The starting design was an antibody Fv, with heavy (HC) and light (LC) variable domains set against a largely helical patch of a LuxR C-terminal-related transcriptional regulator from Actinomycetes. All structures and binding effects described here were predicted by computation, and none was measured.

Target sequence: MVIDPRVARAALRHDPPAPAPPPSAEDPQLAVLTPAEREVAVLVAQGLTNREIAARMVLAKGTVKNDVSALLRKIGSGNHTALALALDRLLRAQP

Starting design: VH: QVQLVQSGAEVKKPGESVKVSCKASGYTSTNANVHWVRQAPGQGLEWMGWIDLRDGNPQYNEKFKGRVTITADKSTSTAYMELSSLRSEDTAVYYCARTTYADEYWGQGTTVTVSS VL: DIQMTQSPSSLSASVGDRVTITCKASQNVWVELAWYQQKPGKAPKLLISSANYLESGVPSRFSGSGSGTDFTLTISSLQPEDFATYFCQQDDSDPYTFGQGTKVEIK

Residues are numbered sequentially along each chain. HC Tyr101 rested on target Ala54, Ala55 and Val58, while HC Trp50, Asp52 and Gln59 met the helix bearing target Gly62, Thr63 and Asn66. LC Trp30 lay against target Thr49 and His80, LC Tyr53 touched target Arg51, and LC Asp91 formed a salt bridge with target Lys65. Each step was compared with the incumbent, the best design up to that point.

The first step mutated LC aspartate 92 to asparagine in CDR-L3, and predicted binding stayed about the same. The aspartate had no steady partner, and the neutral amide only grazed target Ser69, Leu72, Gly78, Asn79 and His80 in a shifted pose. The starting design remained the incumbent.

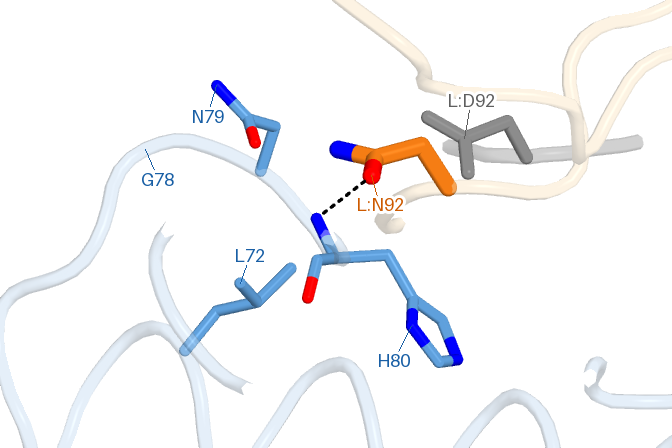
LC aspartate 92 to asparagine, with the old side chain gray, the new one orange, and target Leu72, Gly78, Asn79 and His80 blue. Each close-up shows one of several predicted models, with close polar atoms joined by dashes; only those that persist from model to model count as bonds in the text.

LC serine 50 to tryptophan, in CDR-L2, was computed to be neutral. Where serine had hardly reached the target, the indole lay against target Arg51 and Lys61, whose long side chains suit an aromatic face. However, LC Trp30 and Val31 lost their packing, perhaps cancelling the gain, and the mutation was dropped.

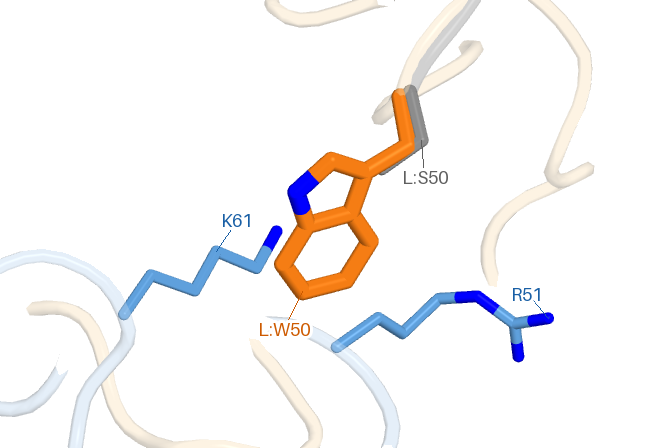
LC serine 50 to tryptophan near target Arg51 and Lys61, with the old binder laid onto the new pose.

In CDR-H3, HC threonine 100 to tyrosine was predicted to weaken binding greatly. Threonine had sat at the edge of target Ala60 and Lys61. The variant could not be placed with confidence, so its contacts are unknown, though the ring may have been too bulky. Threonine stayed.

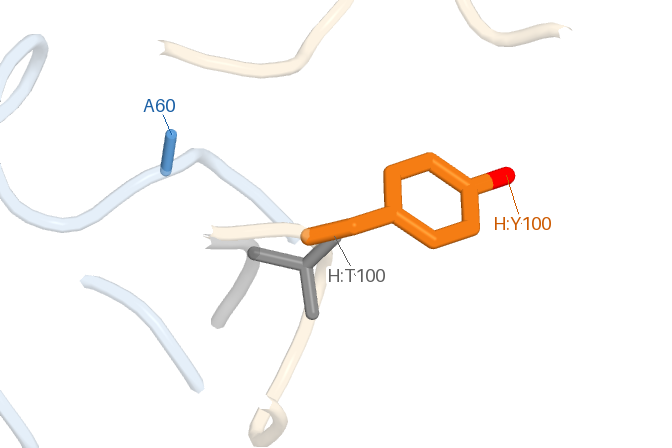
HC threonine 100 to tyrosine near target Ala60, with the variant laid onto the earlier design's pose.

Mutating LC valine 31 to aspartate in CDR-L1 made little computed difference. Valine had packed on target Thr49, whereas aspartate found no lasting partner. LC Trp30 and Glu32 also lost packing, but new HC contacts with target Leu59 and Thr63 may have compensated. The incumbent was unchanged.

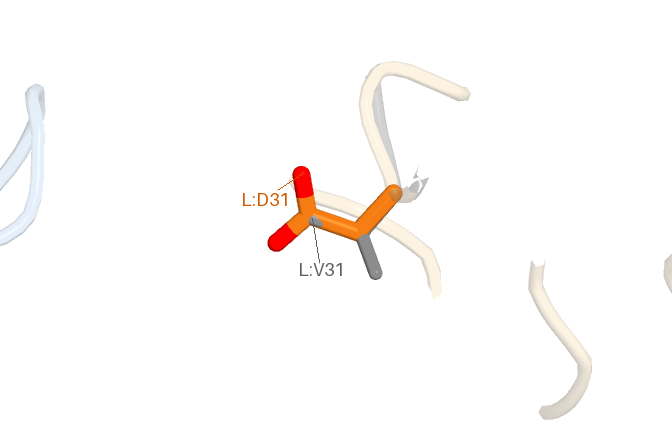
LC valine 31 to aspartate, with the old binder laid onto the new pose and no target residue close enough to draw.

HC aspartate 52 to glycine, in CDR-H2, was computed to be unfavorable. The carboxylate had hydrogen-bonded to target Thr63, which a residue without a side chain could not replace. HC Asn33 also lost its bond to the target Gly62 backbone. Despite new LC contacts near the target's N-terminus, aspartate was retained.

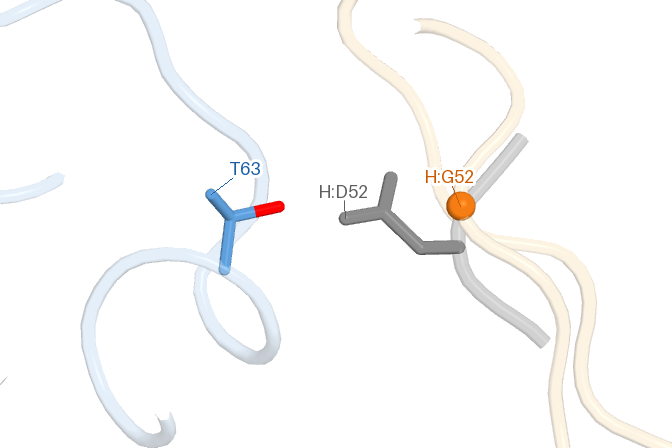
HC aspartate 52 to glycine beside target Thr63.

The next step combined HC serine 29 to phenylalanine in CDR-H1, HC tryptophan 50 to glycine in CDR-H2, and HC tyrosine 101 to histidine in CDR-H3. Together they were predicted to strengthen binding. Position 29 had no steady target contact in either form. Glycine gave up tryptophan's packing on target Gly62 and Asn66, and the smaller histidine ring kept target Val58 while exchanging Ala54 and Ala55 for Leu59.

Nearby, HC Gln59 gained packing on target Asn66, HC Thr99 bonded to the target Gly62 backbone, and HC Asp52 traded its bond to target Thr63 for packing. Less bulk may have let the HC settle more snugly, but no single mutation could be credited. All three entered the new incumbent.

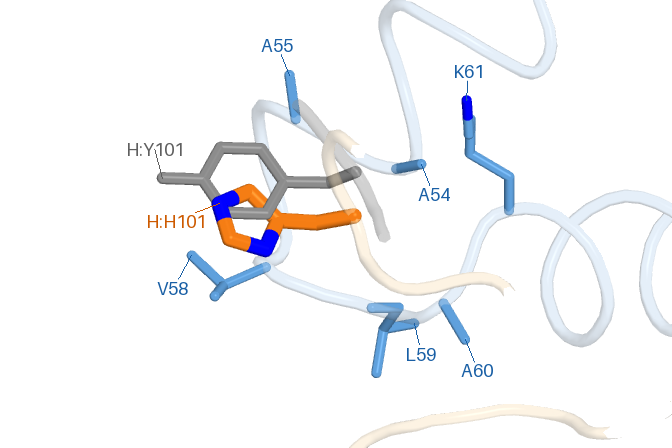
HC tyrosine 101 to histidine among target Ala54, Ala55, Val58, Leu59, Ala60 and Lys61.

A large predicted weakening followed HC arginine 54 to tyrosine in CDR-H2. Arginine had only brushed target Leu59 and Thr63, and tyrosine made no steady contact. These small differences do not explain the penalty, though the lost positive charge might have mattered. Arginine was kept.

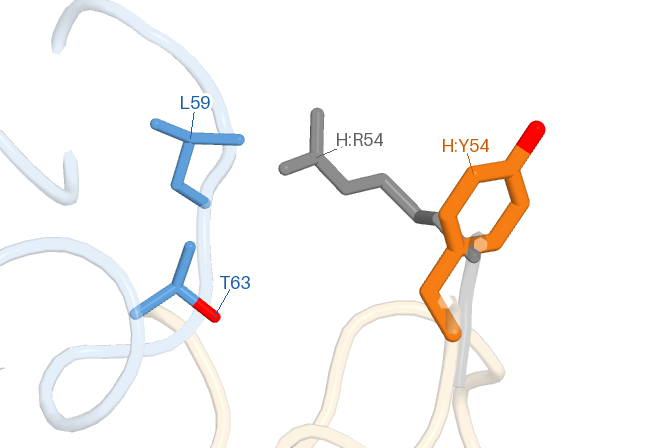
HC arginine 54 to tyrosine near target Leu59 and Thr63.

LC asparagine 28 to tyrosine, in CDR-L1, was computed to be favorable. Asparagine had packed on target Asn79, and the larger ring held that contact while reaching target Val2. LC Trp30 gained target Pro5, LC Tyr96 replaced LC Asp94 in a hydrogen bond to target Ser69, and LC Gln27 lost a bond to the target Gly78 backbone. The broader nonpolar contact plausibly helped, and this variant became the incumbent.

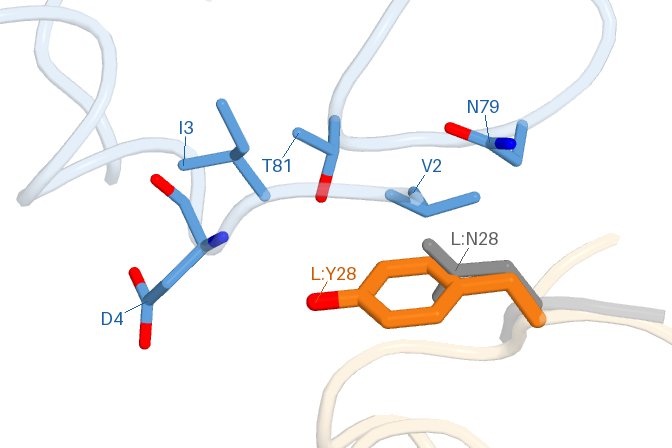
LC asparagine 28 to tyrosine with target Val2, Ile3, Asp4, Asn79 and Thr81.

HC aspartate 103 to serine in CDR-H3, LC tyrosine 53 to tryptophan in CDR-L2, and LC aspartate 91 to alanine in CDR-L3 were jointly predicted to weaken binding. Position 103 still just skimmed target Lys61, and position 53 still packed on target Arg51. Alanine preserved a backbone bond to target Asn50 but lost both the packing and the salt bridge with target Lys65. That loss was a likely cause, although it was not isolated. None of the three was kept.

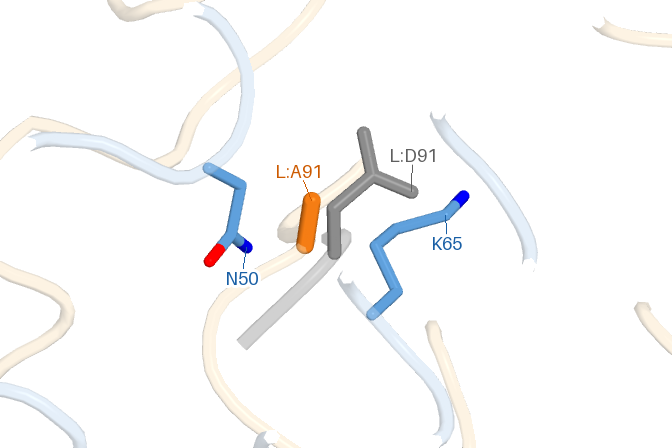
LC aspartate 91 to alanine beside target Asn50 and Lys65.

Also in CDR-L3, LC aspartate 94 to asparagine was computed to be unfavorable. The backbone bond to target Ser69 survived, but packing there and the salt bridge to target Arg73 disappeared, as did the LC Tyr96 bond to target Ser69. Because the two side chains are similar in size, the result pointed to the value of the charge. Aspartate stayed.

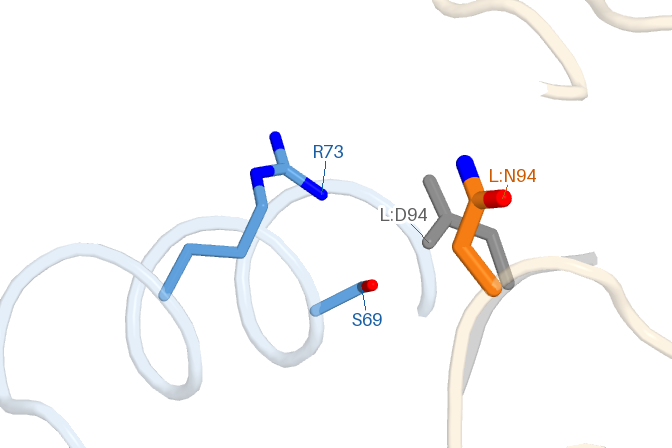
LC aspartate 94 to asparagine beside target Ser69 and Arg73.

Predicted binding hardly moved with HC histidine 101 to isoleucine. Both side chains packed on target Val58 and Leu59, suggesting that this nonpolar patch did not require a ring. Elsewhere, new contacts with target Ala60, His80 and Thr81 came alongside lost polar ones with target Lys61 and Asn66. The incumbent kept histidine.

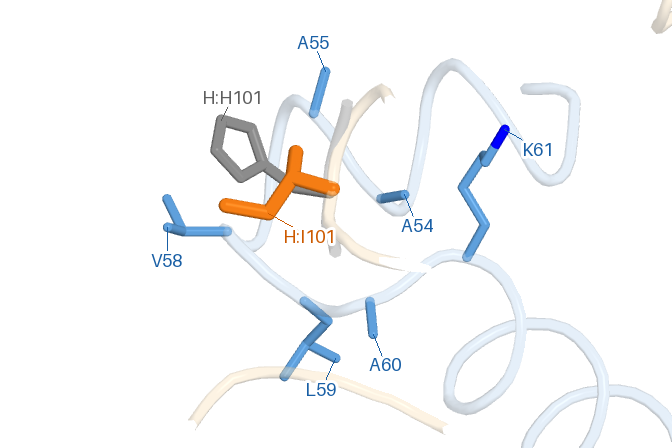
HC histidine 101 to isoleucine among target Ala54, Ala55, Val58, Leu59, Ala60 and Lys61.

Another step joined two reversions, HC glycine 50 to tryptophan and LC tyrosine 28 to asparagine, with LC valine 31 to threonine. The set was computed to be strongly unfavorable. Tryptophan returned to target Gly62 and Asn66, while HC Gln59 lost its packing on target Asn66 and HC His101 left target Leu59. Asparagine held neither target Val2 nor Asn79, and threonine lost valine's faint touch on target Thr49. This fit the earlier gains without showing which mutation cost most. The set was discarded.

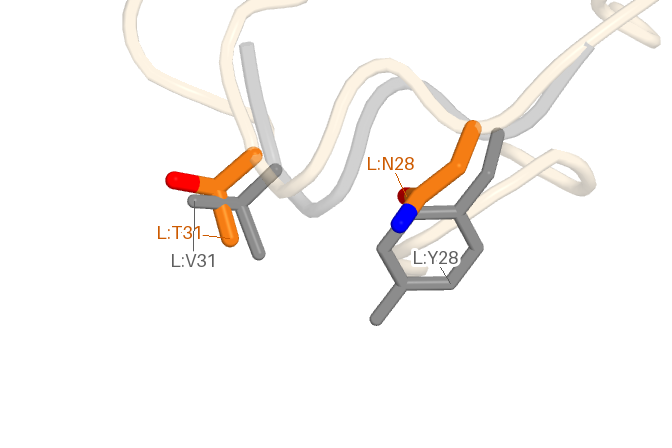
LC tyrosine 28 to asparagine and LC valine 31 to threonine, with the old binder laid onto the new pose and no target residue close enough to draw.

On its own, LC tyrosine 53 to tryptophan left predicted binding essentially unchanged. Either ring packed on target Arg51, and nothing else shifted, so tyrosine stayed. This suggested that the earlier set containing this mutation had suffered from its changes at LC 91 or HC 103.

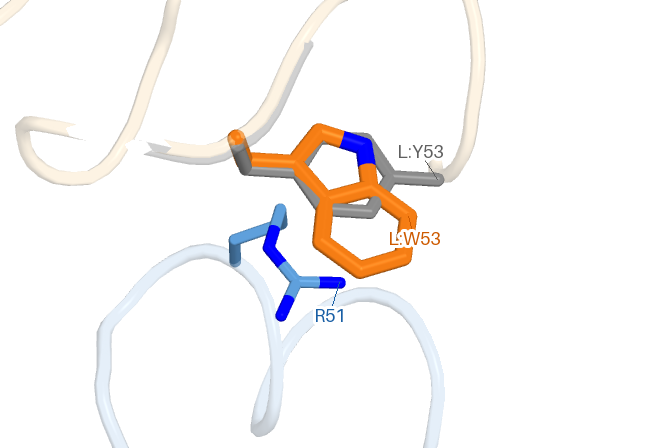
LC tyrosine 53 to tryptophan against target Arg51.

LC aspartate 92 to asparagine, tried on the current incumbent, was predicted to strengthen binding. Here aspartate had bonded to the target His80 backbone, whereas asparagine bonded to the target Gly78 backbone and packed on Asn79. LC Asp94 and Tyr96 each gave up a contact with target Ser69. An amide can donate hydrogen bonds as well as accept them, which may have suited this loop. The same mutation had been neutral at the start, so its benefit apparently depended on the intervening changes. It was carried forward.

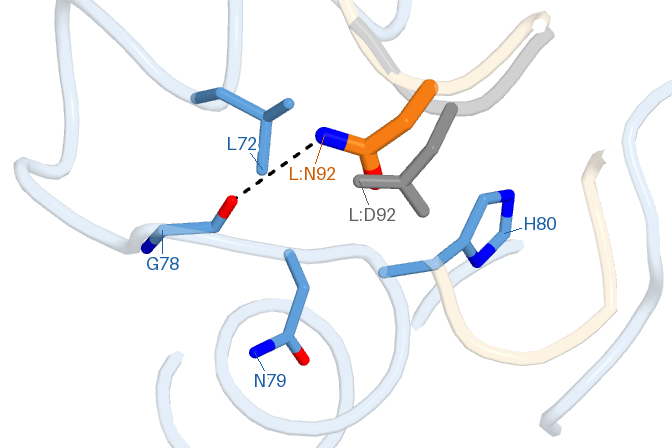
LC aspartate 92 to asparagine with target Leu72, Gly78, Asn79 and His80.

HC aspartate 52 to glutamate was predicted to weaken binding sharply. In this incumbent, aspartate both packed on and hydrogen-bonded to target Thr63, but the longer glutamate only packed. HC Gln59, HC Thr99 and LC Glu32 each lost a contact too. With glycine also unfavorable, the site appeared to need aspartate's particular reach, and it was retained.

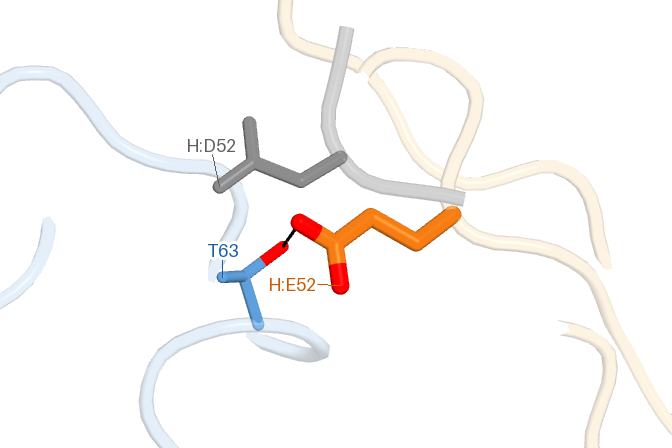
HC aspartate 52 to glutamate beside target Thr63.

The best design overall carried HC Phe29, Gly50 and His101 with LC Tyr28 and Asn92. It was predicted to bind far more strongly than the starting design, with a confidently modelled interface.

Final design: VH: QVQLVQSGAEVKKPGESVKVSCKASGYTFTNANVHWVRQAPGQGLEWMGGIDLRDGNPQYNEKFKGRVTITADKSTSTAYMELSSLRSEDTAVYYCARTTHADEYWGQGTTVTVSS VL: DIQMTQSPSSLSASVGDRVTITCKASQYVWVELAWYQQKPGKAPKLLISSANYLESGVPSRFSGSGSGTDFTLTISSLQPEDFATYFCQQDNSDPYTFGQGTKVEIK

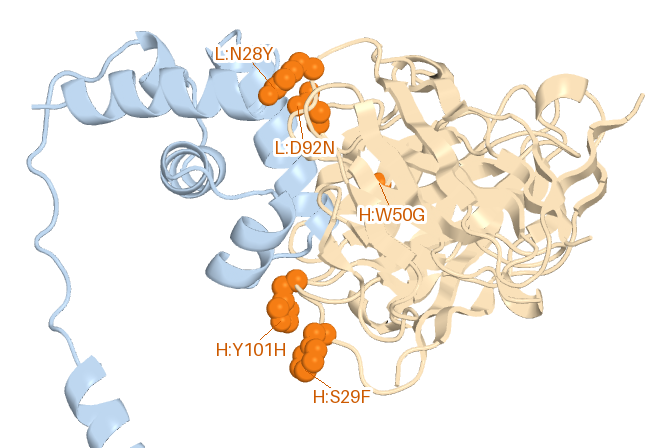
The whole final complex, with the target pale blue, the binder pale orange, and side chains that differ from the start shown as orange spheres.

For this target, the predictions favor acidic side chains at LC 94 and probably LC 91, facing target Arg73 and Lys65, and a short carboxylate at HC 52 for target Thr63. Along the target loop holding Gly78 and Asn79, they favor an aromatic ring at LC 28 and, with the other retained mutations present, a neutral amide at LC 92. Histidine or isoleucine at HC 101 can cover target Val58 and Leu59, and tyrosine or tryptophan at LC 53 can meet target Arg51. Glycine at HC 50 is supported only in combination.

In the final model, LC Trp30 and Glu32 also held the region around target Thr49, Asn50 and His80, while LC Tyr96 and HC Gln59 bonded to target Asn66. The predictions argue against tyrosine at HC 54 or HC 100, against shortening or lengthening HC Asp52, and against giving up the CDR-L3 salt bridges.